# Replacements in a nanobody against an HPt domain-containing protein

The target is an HPt domain-containing protein from Thalassolituus.

Target sequence: MDALDIEAITTLREIMDDEFDDLIDIYIRDADERVLAIRALYESHDAATLRMTTHSFKGASSNVCALGLAKIAQSIENAAHSGQLDGLDASIELLETTYQEVRHDLLALHS

Starting nanobody, numbered sequentially: QVQLVESGGGLVQAGGSLRLSCAASGFTFSIYRMAWFRRAPGKEREFVAAIKVANGNTYYADSVKGRFTISRDHAKNTVSLQMNSLRPEDTAVYYCAALGQVDDDGGSFRILEYWGQGTRVTVSA

The predicted pose of the binder on its target:
Amino acid sequence: MDALDIEAITTLREIMDDEFDDLIDIYIRDADERVLAIRALYESHDAATLRMTTHSFKGASSNVCALGLAKIAQSIENAAHSGQLDGLDASIELLETTYQEVRHDLLALHS
Amino acid sequence: QVQLVESGGGLVQAGGSLRLSCAASGFTFSIYRMAWFRRAPGKEREFVAAIKVANGNTYYADSVKGRFTISRDHAKNTVSLQMNSLRPEDTAVYYCAALGQVDDDGGSFRILEYWGQGTRVTVSA
Repeated sequence: MDALDIEAITTLREIMDDEFDDLIDIYIRDADERVLAIRALYESHDAATLRMTTHSFKGASSNVCALGLAKIAQSIENAAHSGQLDGLDASIELLETTYQEVRHDLLALHS
Repeated sequence: QVQLVESGGGLVQAGGSLRLSCAASGFTFSIYRMAWFRRAPGKEREFVAAIKVANGNTYYADSVKGRFTISRDHAKNTVSLQMNSLRPEDTAVYYCAALGQVDDDGGSFRILEYWGQGTRVTVSA
């Protein structure tokens, strides 16, 4: 499954018109911060804040049709909710790598 | 349960007119965008027209500008597409779409797309 659903986000751009670029700008600005925070919160074992931050990141990623990225965030959120942070290194790295791919693709659609 | 139901499709000769309607129900909040898309046989779905619910501003695909008019009845939560000067190339299934915003638990929000099942328009030469 592609991390960003290109057909879905193209449809969203057509419906939102002049507000689409603002949506993308707000998403990227906030997601840049949240992805860094997710790494730091994982490393400090702050499960409660990690859960809330991944939840917010998941929702924002869904709004821009990045459903593959949202699924990765969901798995991290679930682990944080249960307090089971051991073994998340690969998931955090995948989130970071996948976010950079989504970020690149979103900027290409941005005018 | 949000529903969009299109009506008004049919067979019409080239140069003729047709008015499509989309009735929206099950919303507990204002939809902020309503739009029409169409899918012609063997082609990808394409954008036709949209309306910004808050201010009534409209925008159109180049292929329909000057011929089609989207409008919204605020009291009935209905959007319409008046199609004039129809061409055989306008033959398609027409879909109503809407964007809503709903609160997510935890202080986030979701942008949701809603779609109707479509109404068929056939324009004969």

All structures and effects here are computed predictions about the binding interface, not measurements.

## F109L

What happens when leucine replaces the binder's Phe109 in CDR3?

Result: Predicted binding is far weaker. Phe109 hydrogen-bonds through its backbone to target Asn63, and the variant has no reliable pose. Leucine could make the same bond, so that contact does not explain the loss.

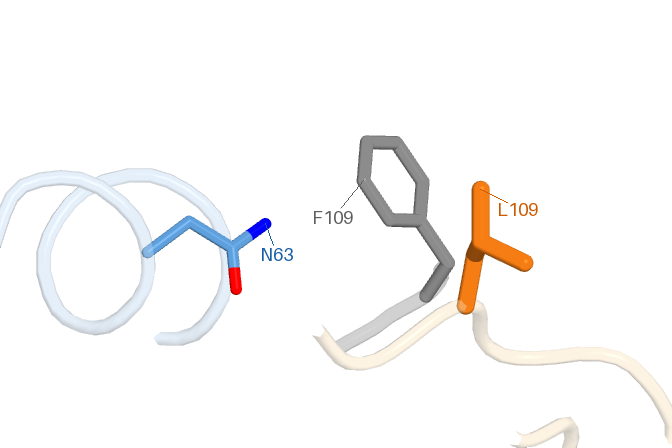
F109L near target Asn63, with the old side chain gray, the new one orange and target residues blue. Only one of the repeated predictions is pictured each time, with dashes for its possible hydrogen bonds; only those that persist from model to model count as bonds in the text.

## L99F/I111L

How do phenylalanine at 99 and leucine at 111 fare together in CDR3?

Result: The pair is predicted to destabilize the complex severely. Leu99 rests against target Leu12 and Ile15, while Ile111 meets target Leu23 and Asn63. The variant cannot be placed confidently, and either change of shape could be responsible.

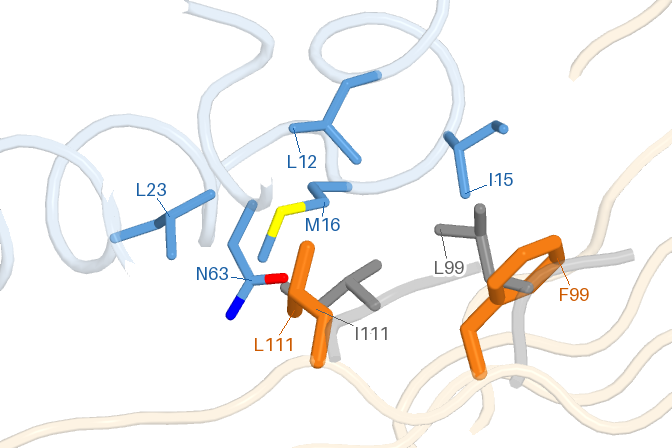
L99F/I111L among target Leu12, Ile15, Met16, Leu23 and Asn63.

## E113I

What if the binder's Glu113 in CDR3 becomes isoleucine?

Result: Predicted binding is stronger, and this variant becomes the running best. Glutamate only grazes target Ala8, Thr11 and Leu12, whereas isoleucine packs against Leu12 and Ile15. A nonpolar side chain probably suits this hydrophobic helix face better than a charge. Framework Arg45 also gains a salt bridge to target Glu7.

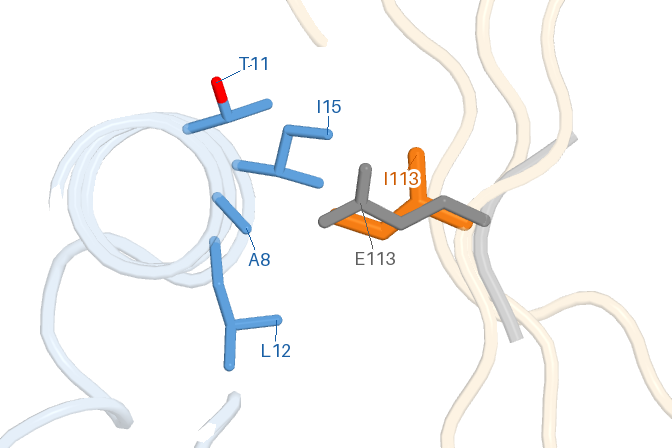
E113I beside target Ala8, Thr11, Leu12 and Ile15.

## G106D

Does aspartate in place of CDR3's Gly106 matter?

Result: Predicted binding is about the same, so glycine stays. Neither residue makes lasting contact with the target, which may explain the tolerance.

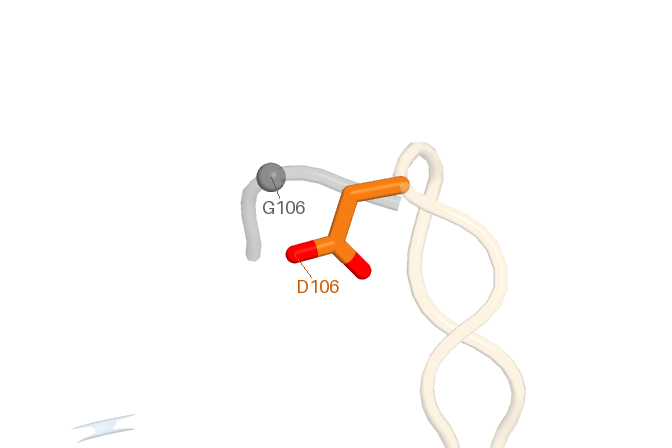
G106D, with no target residue close enough to draw.

## D104T

What follows from exchanging CDR3's Asp104 for threonine?

Result: The variant is expected to bind about equally well and is not kept. In the running best, Asp104 only brushes target His55, so threonine, with no steady contact, apparently gives up little.

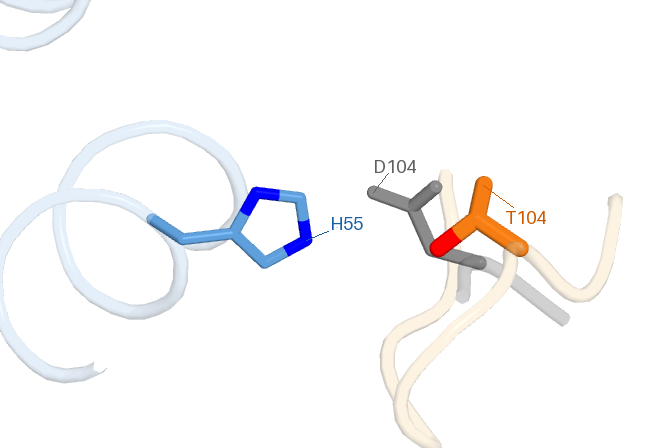
D104T near target His55.

## K52F/R110K

How does the binder respond to phenylalanine at CDR2 position 52 and lysine at CDR3 position 110?

Result: It is expected to be a far weaker binder, and no dependable pose emerges. Lys52 forms a salt bridge with target Asp18, while Arg110 only skims target Gly59, Ser62 and Asn63. Losing the bridge is a plausible cause, but neither replacement is tested alone.

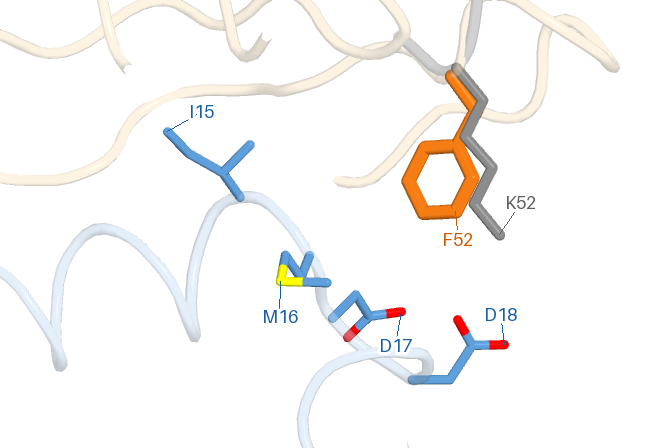
K52F beside target Ile15, Met16, Asp17 and Asp18.

## L99F

What does phenylalanine at binder position 99 do by itself?

Result: It is predicted to weaken binding greatly. Leucine's fit against target Leu12 and Ile15 gives way to an uncertain pose, perhaps because the rigid ring is too bulky. This could account for the L99F/I111L outcome, leaving the effect of I111L unknown.

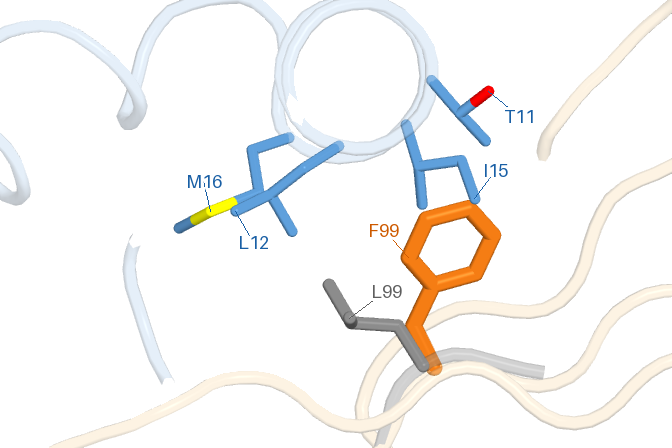
L99F near target Thr11, Leu12, Ile15 and Met16.

## L99P/D105E

What about proline at 99 with glutamate at 105, both in CDR3?

Result: Predicted binding is much weaker, with no trustworthy pose. Proline may distort the backbone and lose leucine's packing against target Leu12 and Ile15. The longer glutamate may disturb Asp105's hydrogen bond to target His55. Their effects cannot be separated.

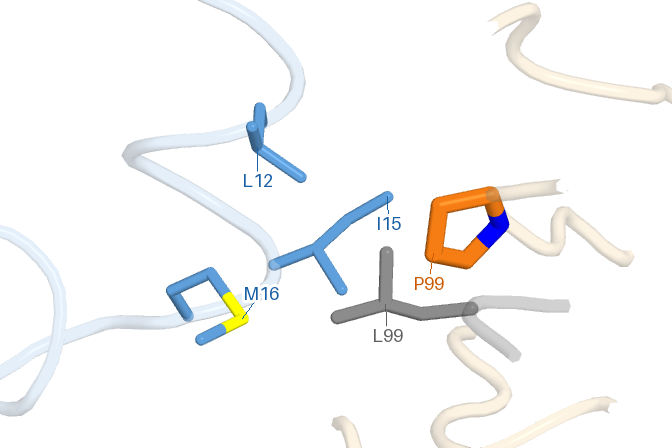
L99P beside target Leu12, Ile15 and Met16.

## I113W

How does tryptophan compare with the binder's new Ile113?

Result: Tryptophan is predicted to destabilize the complex greatly. Isoleucine sits against target Leu12 and Ile15, whereas the variant finds no convincing placement. Both residues are hydrophobic, so size probably limits this site.

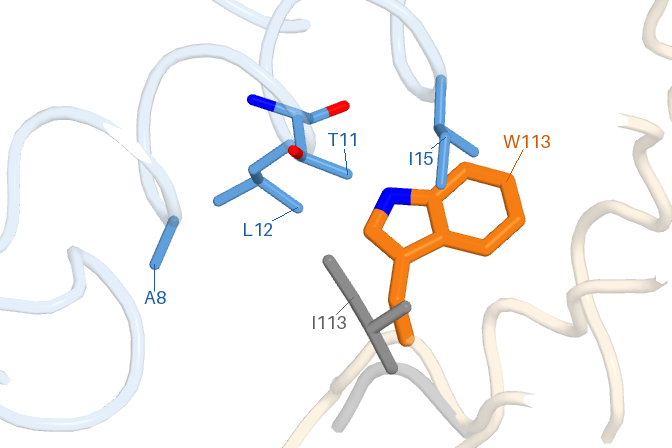
I113W near target Ala8, Thr11, Leu12 and Ile15.

## R33I

What if isoleucine replaces Arg33 in CDR1?

Result: A far weaker binder is expected, and its pose is unresolved. Arg33 hydrogen-bonds to the backbone of target Ile15 and Met16, leans on Ile15 and forms a salt bridge with Glu19. Isoleucine's side chain can supply none of those polar links, which likely explains the loss.

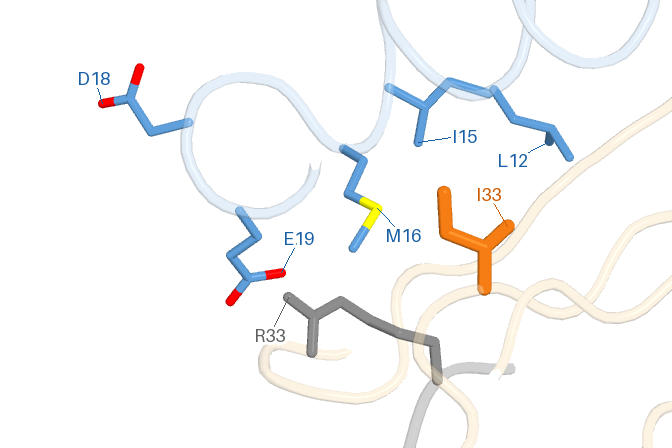
R33I among target Leu12, Ile15, Met16, Asp18 and Glu19.

## L99M

How does methionine fare at binder position 99?

Result: Predicted binding is essentially unchanged, and leucine stays. Packing shifts from target Leu12 and Ile15 to Ile15 and Met16. A flexible nonpolar chain of similar size seems to adapt where phenylalanine cannot.

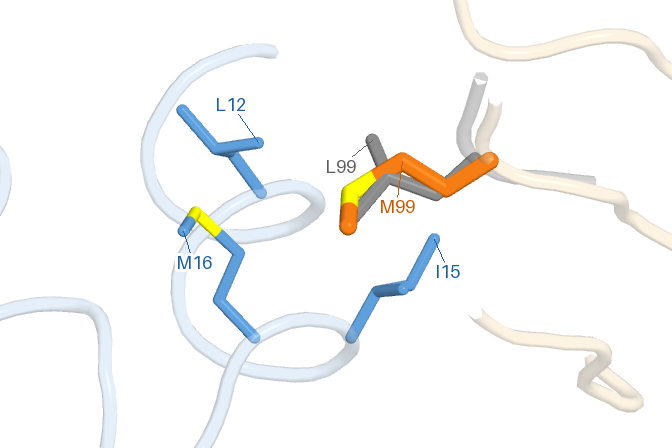
L99M beside target Leu12, Ile15 and Met16.

## S108D

What does aspartate do in place of CDR3's Ser108?

Result: It is predicted to stabilize the complex and joins the running best. Serine has no steady partner, while aspartate hydrogen-bonds to target Ser56 and nestles against it, plausibly giving the loop another anchor. Binder Arg33 also gains packing against target Met16.

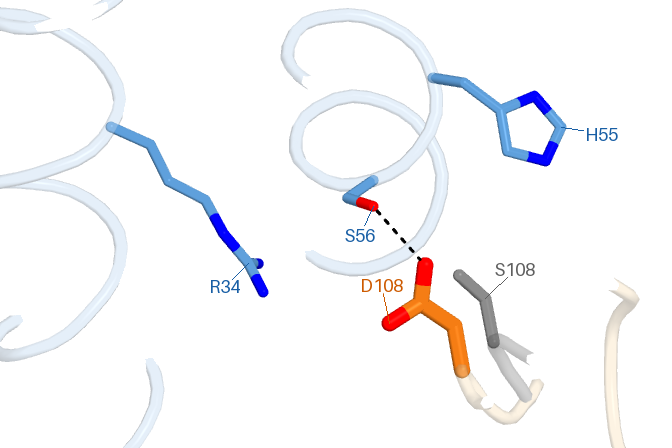
S108D near target Arg34, His55 and Ser56.

## Y32K/Y59W

What happens with lysine at CDR1 position 32 and tryptophan at CDR2 position 59?

Result: The pair is predicted to strengthen binding, and both are carried forward. Tyr32 grazes target Glu19, while Lys32 has no lasting contact. Tyr59 lies against target Asp17 and hydrogen-bonds to the Ile15 backbone. Trp59 bonds to the target's Glu14 backbone instead, and its larger ring covers both Ile15 and Asp17.

Elsewhere, binder Lys52 moves its salt bridge from target Asp18 to Glu19, and binder Asp108 gains one with target Arg34. This variant alone cannot apportion the credit.

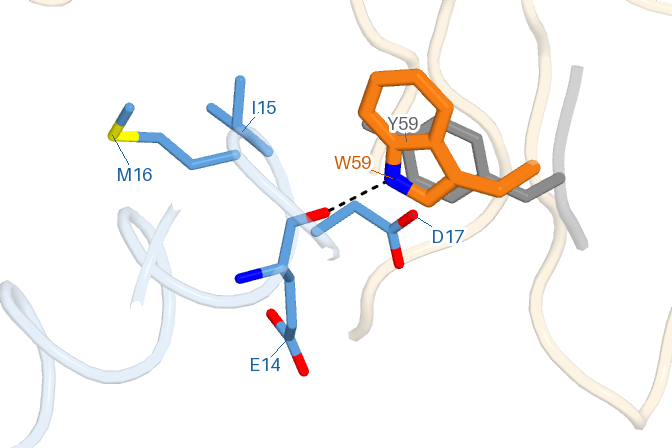
Y59W beside target Glu14, Ile15, Met16 and Asp17.

## F109L

How does leucine at 109 fare in the current running best?

Result: Predicted binding is weaker, so phenylalanine stays. Leucine keeps the backbone hydrogen bond to target Asn63 but loses the packing there. Binder Asp108 also loses its bridge to target Arg34 and its packing against Ser56, suggesting that the ring helps position this stretch of CDR3.

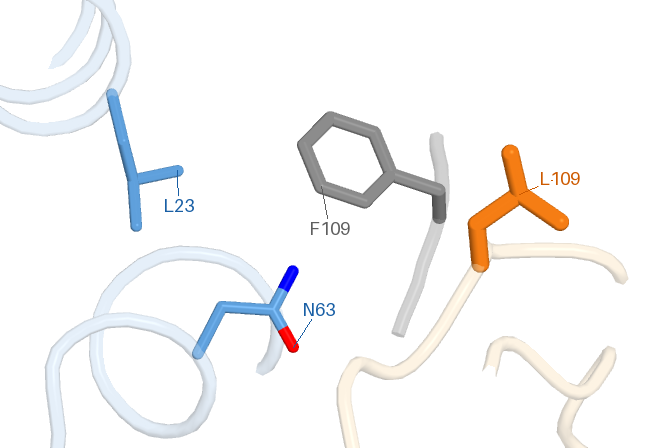
F109L near target Leu23 and Asn63.

## W59Y/F109L

What if binder position 59 returns to tyrosine alongside leucine at 109?

Result: Together they are predicted to weaken binding greatly. Tyrosine retains contact with target Asp17 but not Glu14 or Ile15, and leucine keeps only the backbone bond to target Asn63. Binder Lys52 switches back from target Glu19 to Asp18, and binder Asp108 loses its bridge to target Arg34. The losses in the two loops appear to compound.

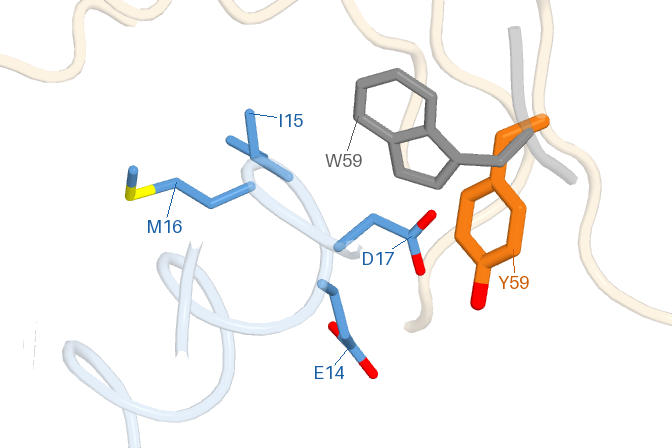
W59Y, from the paired variant, beside target Glu14, Ile15, Met16 and Asp17.

## W59Y

What does restoring the binder's Tyr59 do alone?

Result: The variant is expected to be a weaker binder and is not kept. Tyrosine still meets target Asp17 but lacks tryptophan's Glu14 backbone bond and Ile15 packing. Binder Phe109 also stops packing against target Asn63. Because Lys32 is unchanged, this isolates a benefit from Trp59, while any contribution from Y32K remains unclear.

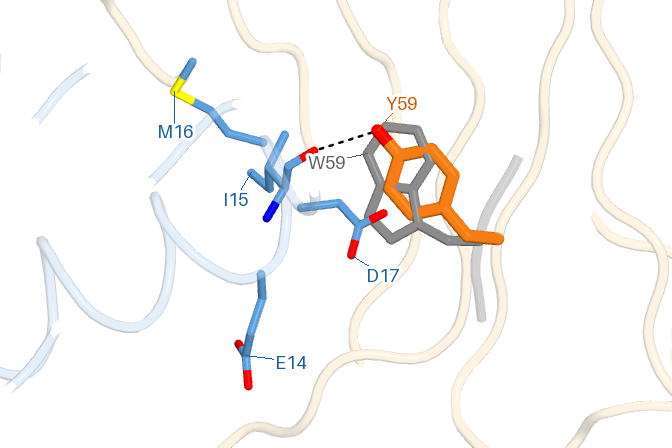
W59Y near target Glu14, Ile15, Met16 and Asp17.

## Y32K/Y59W/S108D/E113I

The overall best design carries these four replacements. Its predicted binding is far stronger than the starting design's, and its modelled interface is moderately confident.

Final sequence: QVQLVESGGGLVQAGGSLRLSCAASGFTFSIKRMAWFRRAPGKEREFVAAIKVANGNTWYADSVKGRFTISRDHAKNTVSLQMNSLRPEDTAVYYCAALGQVDDDGGDFRILIYWGQGTRVTVSA

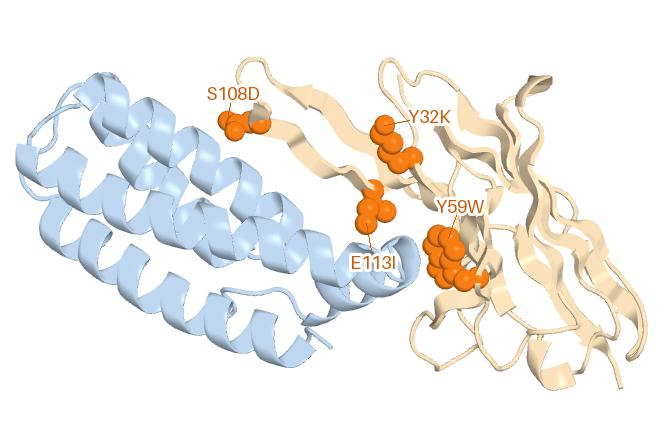
The final complex, with the target pale blue, the binder pale orange and the Y32K/Y59W/S108D/E113I side chains as orange spheres.

## What does this target want from a binder?

The predictions favor nonpolar cover around target Ile15, supplied by binder Ala35, Phe37, Trp59, Leu99 and Ile113. They favor medium-sized side chains in CDR3, with leucine or methionine at 99 and isoleucine at 113, but tryptophan over tyrosine at 59.

They also favor complementary charges: binder Arg33 and Lys52 facing target Glu19, and binder Asp108 reaching target Arg34 and Ser56. Binder Phe109 and Ile111 hold target Asn63 through packing and backbone hydrogen bonds.

The predictions argue against bulky rings at binder positions 99 and 113, glutamate at 113, isoleucine at 33 and leucine at 109. K52F/R110K and L99P/D105E are disfavored as pairs, while the replacements tried at 104 and 106 make little difference.